# Reshaping a nanobody against a Bacteroidota thioredoxin

The nanobody covered a patch on a thiol-disulfide isomerase/thioredoxin from Bacteroidota, spanning the Trp-Cys-Gly-Pro-Cys motif, neighbouring loops and strands, and a helix near the N terminus. All structures and binding effects described here were computed, and none was measured.

Target sequence: MKKLILITFLLASILTNAQSSNDDYAKSSVLKIGDSFPIFNYLDKDGKSHESSEFKGKVILINFFATWCGPCMIEMPLLEKEIWEPYKSNNNFKLISFGRDHSLNEINNFIKLKNFNFEICPDKGKLIYNQFATQYIPRNYLVDKNGKIIYISVGYSDEDFKILKGKIKSLL

Starting nanobody: QVQLQESGGGLVQPGGSLRLSCAASGSSSIIYFMGWYRQPPGKQREWVATIYRPGRKYYADSVKGRFAISRDNAKNTVYLQMNDLKPEDTAVYYCNADYTDGHSWGQGTQVTVSS

This is the structural model for those sequences.
């Protein structure tokens, strides 16, 4: 390890908890606030192919998770109760979750186990995730009706979730 | 691939304490978070606690205030300090890690809380 890295590690043990969180999360985001929502293909839970252009003109919430991700397991029941349930009949809103590097079969087993009712899809090989980010879950990307990313969260916190809910409400 | 080894399990009376350790080895991959799950007898594996590389910590409601997750980055080791243990904390405790090339589970360590 270079001497500079070693010195940064010692100083960063105090600063890294605050500064490394910001830098590490920001550097791990491929798409940023202000960027256009990408066009991609995805499979639904039944293995049917779709294109993200189907969501054009809607407020879109894209969520990334994994089944071994503890904070994701705090967030997903709240996504269902506090976002999907209130907005599930609103034609101007789309919620979809992608299981980072999960196969179709793993996603279907997870849906059966947890009994979630919002849309949860595979992302084997991280083909979708890698267009948005390089590391960390859970992640949320909120897209306005003009197709622009207006909010990004990394990890779970009550404060970030309250902000997310407020932004969705204001856009609908 | 990252290999995970748990230790520190055992038999303890209600109200007692244990400290679990999970050492990561076998790869130069960056580990982005590590955590603890547990599987009580006859039940599904359930999440306990997670620590992210920048230091952010998360806990299941059932263990908040009693358990504390921490790590030693120099040793690639995560700890779970378990205080005020209850019979319902009896389980096999598994460590997991998310890293550059995938994720791993440890083999588990038994914690038994009994009079």
């Amino acid at each position: 390890m270079k001497k500079l890295i070693l010195i940064t590690f010692l100083l960063a043990s105090i600063l890294t908890n605050a500064q490394s969180s910001n830098d590490d999360y920001a550097k791990s985001s491929v798409l940023k606030i202000g960027d256009s929502f990408p066009i991609f293909n995805y499979l639904d839970k039944d293995g049917k192919s779709h294109e993200s252009s189907e969501f054009k003109g809607k407020v879109i919430l894209i969520n990334f998770f994994a089944t071994w991700c503890g904070p994701c397991m705090i967030e997903m029941p709240l996504l269902e109760k506090e976002i999907w349930e209130p907005y599930k009949s609103n034609n101007n809103f789309k919620l979809i979750s992608f299981g980072r590097d999960h196969s179709l079969n793993e996603i279907n087993n997870f849906i059966k186990l947890k009994n979630f009712n919002f849309e949860i899809c595979p992302d084997k090989g991280k083909l979708i995730y890698n267009q948005f980010a390089t590391q960390y879950i859970p992640r949320n990307y909120l897209v306005d009706k003009n197709g622009k990313i207006i909010y990004i969260s990394v990890g779970y916190s009550d404060e970030d979730f309250k902000i997310l809910k407020g932004k969705i409400k204001s856009l609908l | 691939q990252v290999q995970l080894q748990e230790s520190g399990g055992g038999l303890v009376q209600p109200g007692g304490s244990l400290r679990l350790s999970c050492a990561a080895s076998g790869s130069s991959s960056i580990i982005y978070f590590m955590g603890w799950y547990r599987q009580p007898p006859g039940k599904q594996r359930e999440w306990v606690a997670t620590i992210y590389r920048p230091g952010r910590k998360y806990y299941a409601d059932s263990v908040k205030g009693r358990f504390a997750i921490s790590r030693d980055n120099a040793k690639n080791t995560v700890y779970l300090q378990m205080n005020d243990l209850k019979p319902e904390d009896t389980a096999v405790y598994y460590c997991n890690a998310d890293y550059t090339d995938g994720h791993s589970w440890g083999q588990g360590t038994q914690v038994t809380v009994s009079s």

Numbering runs sequentially along each chain, without an antibody scheme. Each mutant was compared with the parent sequence, meaning the best design up to that point.

## CDR2 and its CDR1 neighbours

The first mutant changed tyrosine 52 to arginine and arginine 56 to threonine, both in CDR2. Tyr52 had rested against target Pro71 and Tyr136 and hydrogen-bonded to the Ile137 backbone, while Arg56 touched target Tyr25 and bonded to the Val154 backbone. Predicted binding got far worse. Arg52 reached target Tyr25 and Pro71, but Thr56 found no lasting partner. Losing both backbone bonds together may have been costly.

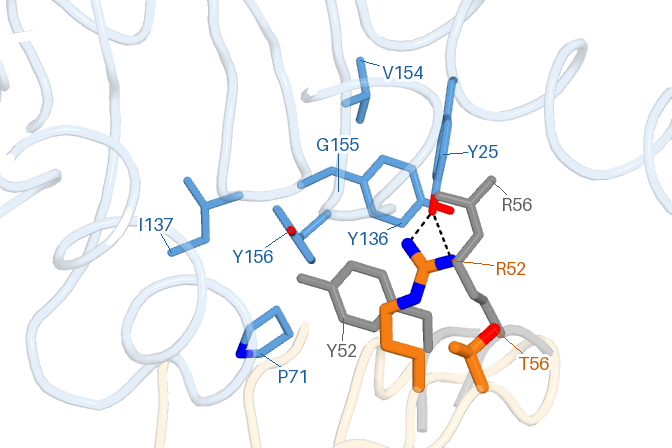
Tyrosine 52 to arginine and arginine 56 to threonine near target Tyr25, Pro71, Ile137 and Val154, with old side chains gray, new ones orange and target residues blue. Here and below, any dashes link polar atoms that lie close in one sampled model; the discussion ignores those that don't recur across predictions.

The next mutant paired tyrosine 52 to glutamate with tyrosine 32 to threonine in CDR1, where the ring had lain against target Gln135 and Tyr136. Adding these changes was predicted to tighten binding, and this became the parent sequence. Thr32 kept both contacts, while Glu52 traded the tyrosine's contacts for a hydrogen bond to target Tyr25. A smaller residue may have suited position 32, though neither change was tested alone.

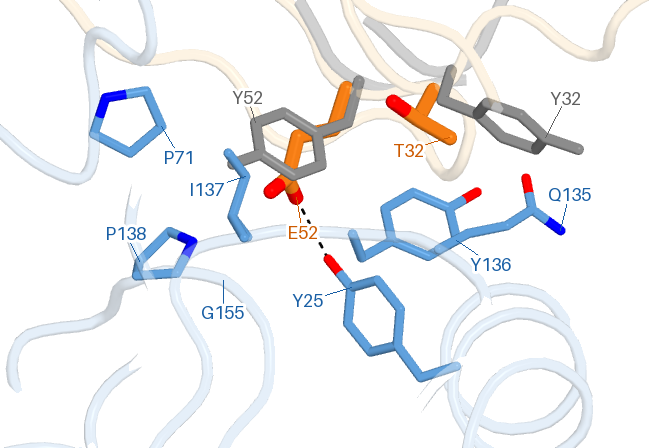
Tyrosine 52 to glutamate and tyrosine 32 to threonine near target Tyr25, Gln135 and Tyr136.

Threonine 32 to glutamine was then combined with threonine 50 to valine, at a CDR2 position touching target Pro71. Per the model, the pair probably impaired recognition. Val50 still met the proline, but Gln32 retained only target Tyr136, suggesting that the longer side chain fitted less well beside Gln135.

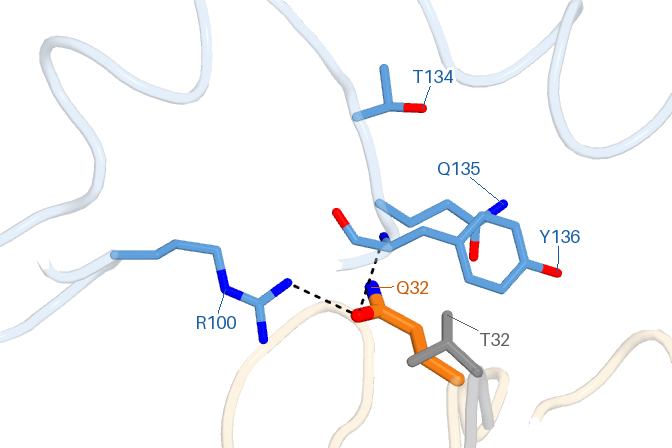
Threonine 32 to glutamine near target Gln135 and Tyr136.

Proline 54 to valine altered a CDR2 residue lying against target Ser21, Asp24, Tyr25 and Tyr136. It rendered the binder neither more nor less potent in predicted binding, and was not kept. Val54 touched only Ser21, but new hydrogen bonds from binder Tyr37 and Thr100 may have compensated.

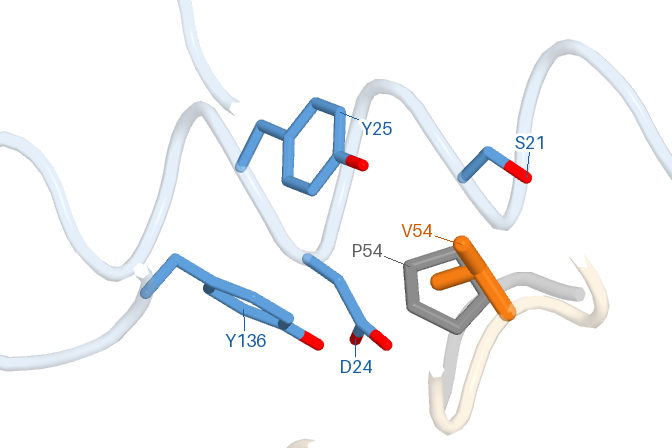
Proline 54 to valine near target Ser21, Asp24, Tyr25 and Tyr136.

Glutamate 52 to leucine came with tyrosine 58 to phenylalanine. Glu52 had bonded to target Tyr25, while Tyr58, also in CDR2, contacted target Pro71, Ile74 and Tyr156 and bonded to the Tyr156 backbone. Modelled binding became much weaker. The binder shifted, with Leu52 against target Pro71 and Phe58 keeping the ring contacts. Neither new side chain could form a hydrogen bond, a plausible cause.

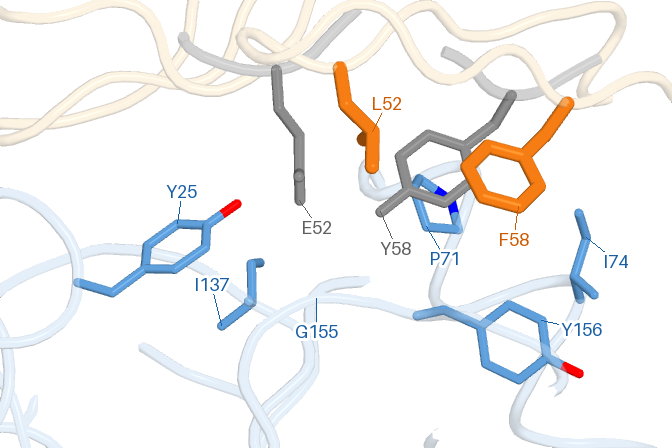
Tyrosine 58 to phenylalanine and glutamate 52 to leucine near target Tyr25, Pro71, Ile74 and Tyr156.

Arginine 53 to serine replaced a CDR2 residue that formed a salt bridge with target Asp24 and touched Tyr136. Binding was expected to be no different, and the parent sequence stayed. Ser53 hydrogen-bonded to target Tyr136, so the salt bridge appeared replaceable.

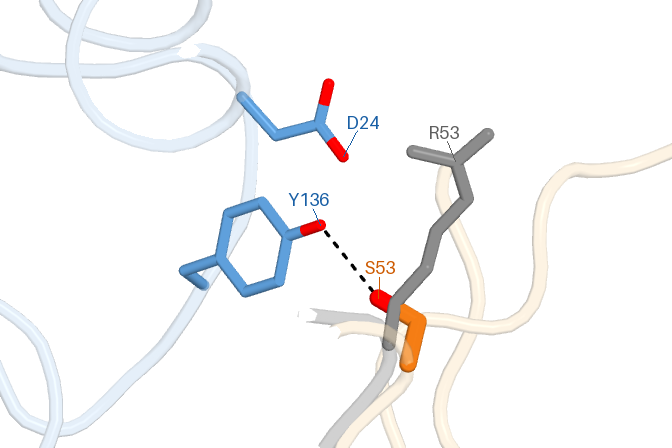
Arginine 53 to serine near target Asp24 and Tyr136.

## CDR3 and the loops around target Tyr136

Glutamate 52 to tyrosine, at the contact with target Tyr25, was joined by threonine 100 to tyrosine in CDR3, where the binder's backbone bonded to target Lys126. The model indicated that recognition probably improved, and both changes were carried forward. Tyr52 recovered target Pro71, Tyr136 and the Ile137 backbone bond. Tyr100 kept its bond and added contact with target Thr134 and Gln135. Either ring may have helped by covering more surface.

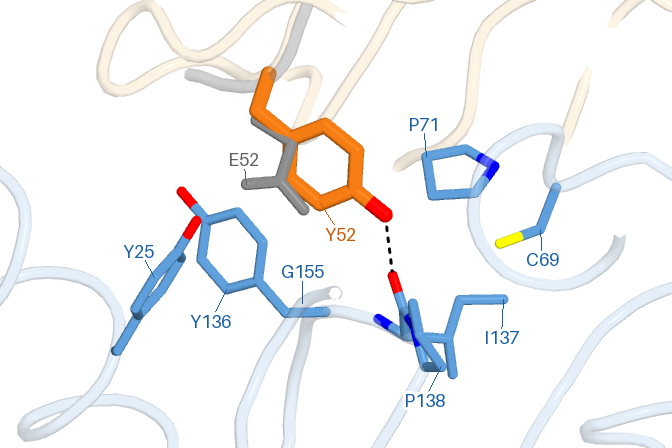
Glutamate 52 to tyrosine near target Tyr25, Pro71, Tyr136 and Ile137.

The following mutant changed threonine 50 to aspartate, beside target Pro71, and tyrosine 100 to leucine, beside target Thr134 and Gln135. Predicted binding strength was about level, so neither was retained. Leu100 preserved the tyrosine's contacts, suggesting that an aromatic ring was optional there. Asp50 gained a bond to the target Gly70 backbone, while binder Asn96 and Asp98 lost theirs to target Trp68.

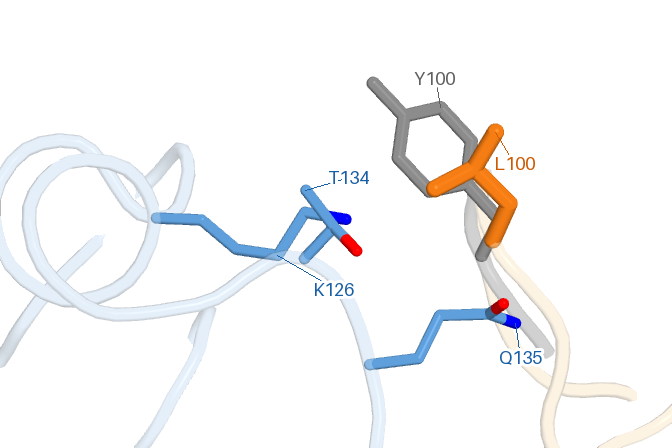
Tyrosine 100 to leucine near target Lys126, Thr134 and Gln135.

Phenylalanine 33 to methionine changed a CDR1 residue nestled against target Trp68, Cys69 and Ile137. Computed binding got better, making this the parent sequence. Met33 touched target Trp68, Tyr136 and Ile137, while binder Thr32 gained a hydrogen bond to target Gln135 and binder Tyr52 reached target Tyr25. A flexible hydrophobic chain probably fitted this space better than a rigid ring and let its neighbours settle.

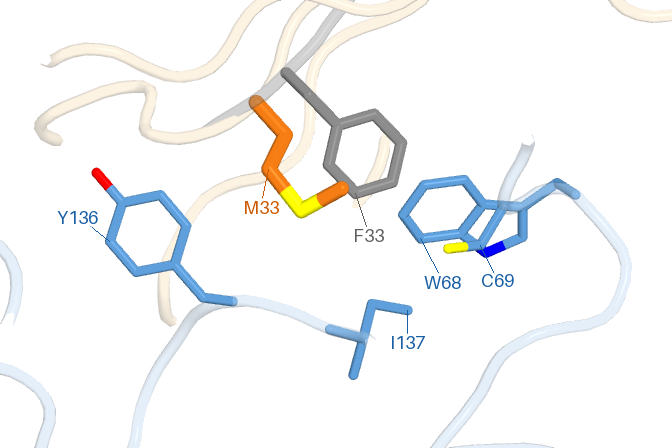
Phenylalanine 33 to methionine near target Trp68, Cys69, Tyr136 and Ile137.

Proline 54 to valine was tried on this background, where the proline touched target Asp24, Tyr25 and Tyr136. The change was predicted to make no real difference, and proline stayed. Val54 exchanged target Tyr136 for Ser21, suggesting that this position had some freedom.

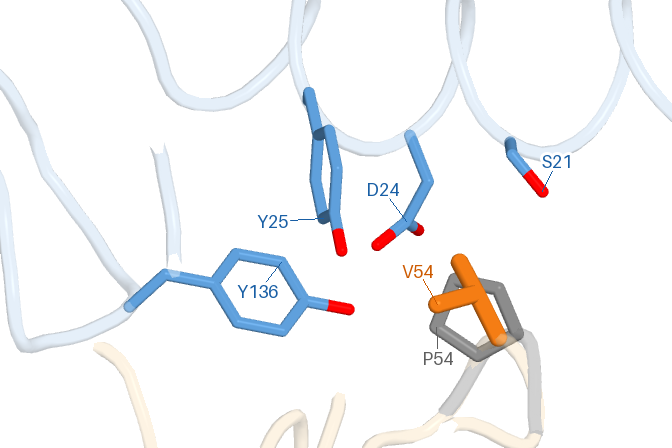
Proline 54 to valine beside target Ser21, Asp24, Tyr25 and Tyr136.

Methionine 33 to tryptophan enlarged the residue between target Trp68, Tyr136 and Ile137. Per the model, recognition was probably severely impaired. Trp33 lay against target Trp68, Cys69 and Pro71, away from Tyr136 and Ile137, and binder Thr32 lost its hydrogen bond. The indole was likely too bulky for methionine's niche.

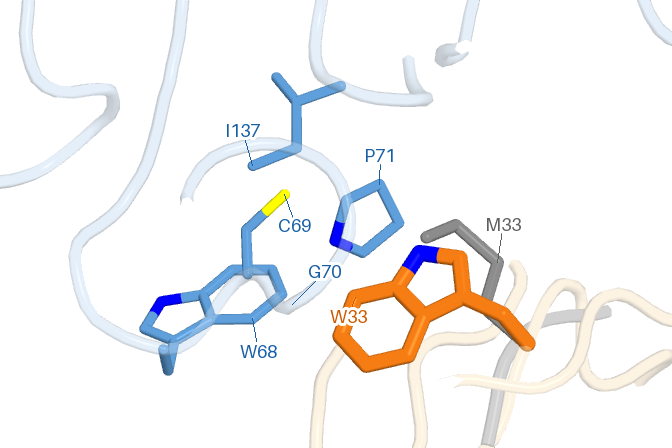
Methionine 33 to tryptophan near target Trp68, Pro71 and Ile137, with the old binder laid onto the new pose.

Tyrosine 52 to leucine was paired with aspartate 98 to glutamine in CDR3. Tyr52 had contacted target Tyr25, Tyr136, Gly155 and the Ile137 backbone, while Asp98 touched target Trp68 and formed a salt bridge with target Arg100. The pair rendered the binder far less potent in predicted binding. No reliable placement emerged, so new contacts could not be read. Removing a hydroxyl and a charge together may have cost two anchors.

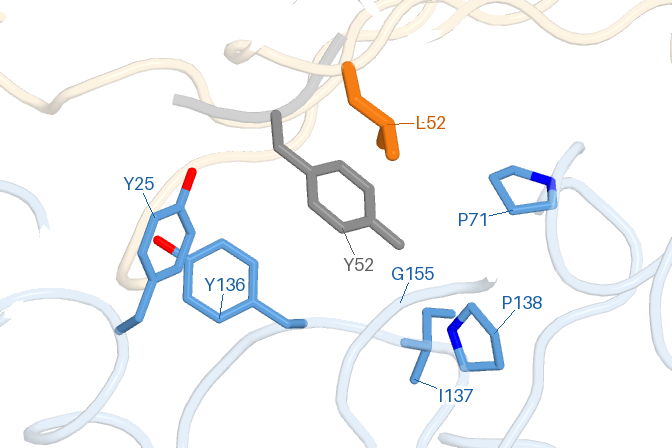
Tyrosine 52 to leucine near target Tyr25, Tyr136, Ile137 and Gly155.

## CDR2 beside the target's helices and strand

Threonine 50 to serine, against target Pro71, came with arginine 53 to tyrosine, at a residue now only grazing target Asp24 and Tyr136. Predicted binding got much worse. Ser50 still touched Pro71 and Tyr53 lay on Asp24, which did little to explain the drop. Further away, binder Met33 lost target Tyr136 and Ile137 and binder Thr32 lost its hydrogen bond, so the cost may have been indirect.

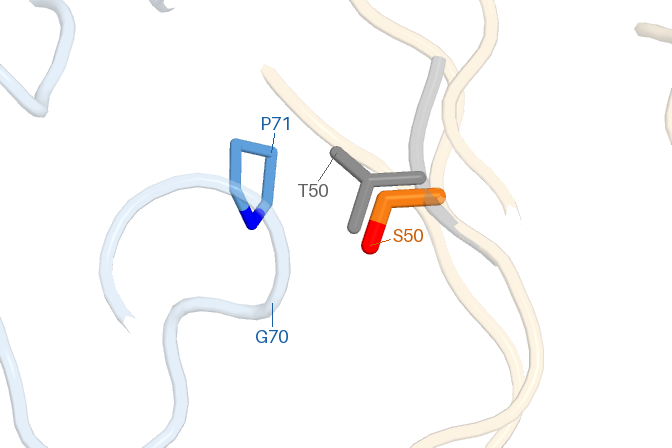
Threonine 50 to serine near target Gly70 and Pro71.

Arginine 56 to glutamate reversed the charge of a residue bonded to the target Val154 backbone. Binding was expected to be essentially unchanged, and arginine stayed. Glu56 bonded to target Tyr25 instead, suggesting that reaching a polar partner mattered more than the sign of the charge.

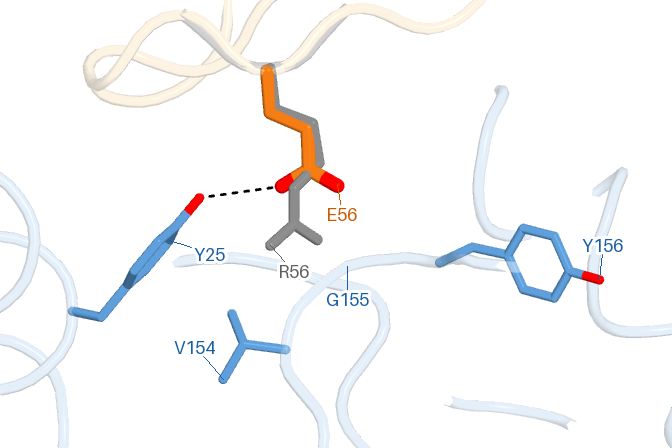
Arginine 56 to glutamate near target Tyr25 and Val154.

## Contacts around target Trp68, Gln135 and Tyr156

Threonine 32 to tyrosine and methionine 33 to phenylalanine restored the starting CDR1. The outgoing pair had contacted target Trp68, Gln135, Tyr136 and Ile137. The model suggested that recognition was probably greatly impaired. Tyr32 touched target Gln135 without threonine's hydrogen bond, and Phe33 traded target Tyr136 for Cys69. The two rings likely fitted less closely, consistent with the earlier gain from methionine alone.

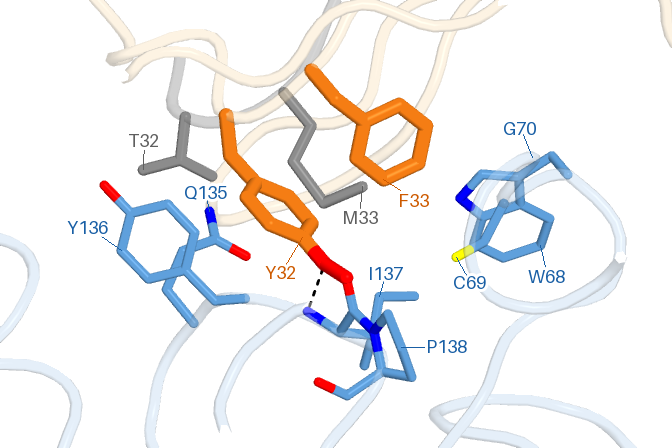
Methionine 33 to phenylalanine and threonine 32 to tyrosine near target Trp68, Cys69, Gln135 and Tyr136.

Tyrosine 58 to isoleucine was combined with aspartate 98 to tyrosine. Tyr58 had touched target Pro71 and Tyr156 and bonded to the latter's backbone, while Asp98 paired with target Arg100 beside Trp68. The changes left a much weaker predicted binder. Ile58 kept the packing without the bond, and Tyr98 replaced the salt bridge with packing and a hydrogen bond to target Arg100. Binder Met33 and Tyr37 also stopped packing against target Trp68, perhaps because the added ring crowded it.

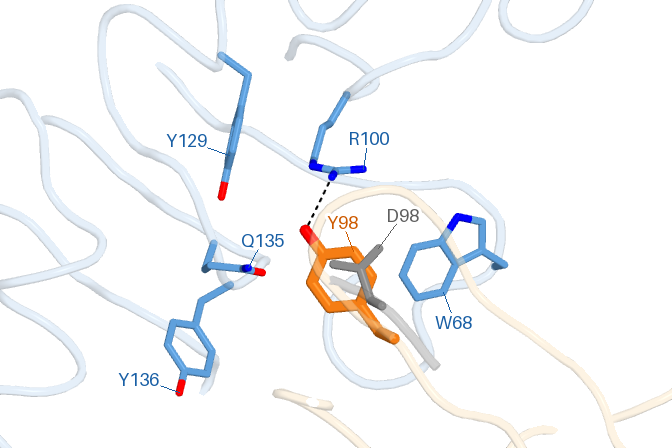
Aspartate 98 to tyrosine near target Trp68 and Arg100.

Threonine 32 to isoleucine and tyrosine 58 to arginine replaced residues bonded to target Gln135 and the Tyr156 backbone, respectively. Computed binding got far worse. The model could not place this mutant with confidence. Losing both hydroxyls and the ring beside target Pro71 was a possible cause, but the two effects could not be separated.

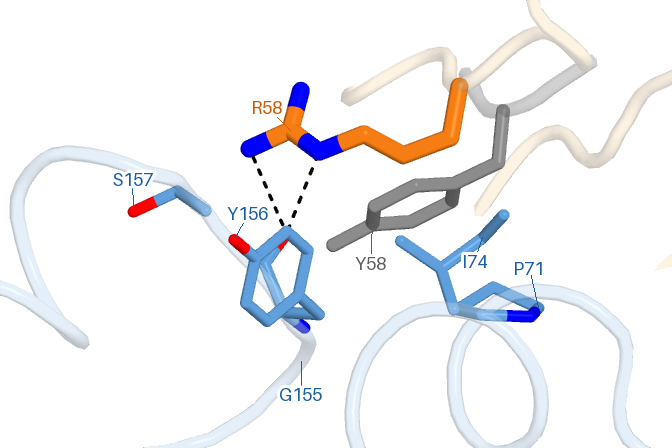
Tyrosine 58 to arginine near target Pro71, Ile74 and Tyr156.

## What the predictions favor

The best design carried tyrosine 32 to threonine, phenylalanine 33 to methionine and threonine 100 to tyrosine, with Tyr52 restored. It was predicted to bind far better than the starting nanobody, with a confidently modelled interface.

Best design: QVQLQESGGGLVQPGGSLRLSCAASGSSSIITMMGWYRQPPGKQREWVATIYRPGRKYYADSVKGRFAISRDNAKNTVYLQMNDLKPEDTAVYYCNADYYDGHSWGQGTQVTVSS

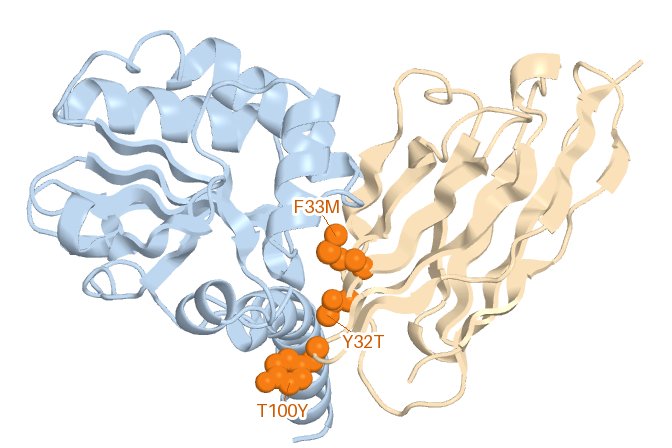
The whole final complex, with the target pale blue, the binder pale orange and side chains that differ from the start as orange spheres.

The predictions favor a flexible hydrophobic residue at binder position 33, against target Trp68, Tyr136 and Ile137, beside a small hydrogen-bonding residue at 32 for target Gln135. They also favor tyrosines at 52 and 58, each combining packing with a bond to the target backbone, and aspartate at 98 opposite target Arg100. Only the preference at 33 was isolated by single changes; the others rest on paired ones. Framework residues Tyr37 and Trp47, never varied, covered the target from Trp68 to Ile74.

There appears to be more freedom elsewhere in the binder: proline or valine at 54, arginine or glutamate at 56, arginine or serine at 53, and tyrosine or leucine at 100. No mutant replacing Thr50 improved on its parent sequence. The predictions argue against rings at 33, especially tryptophan, and against combinations that strip hydrogen bonds from 52 and 58 or remove the charge at 98.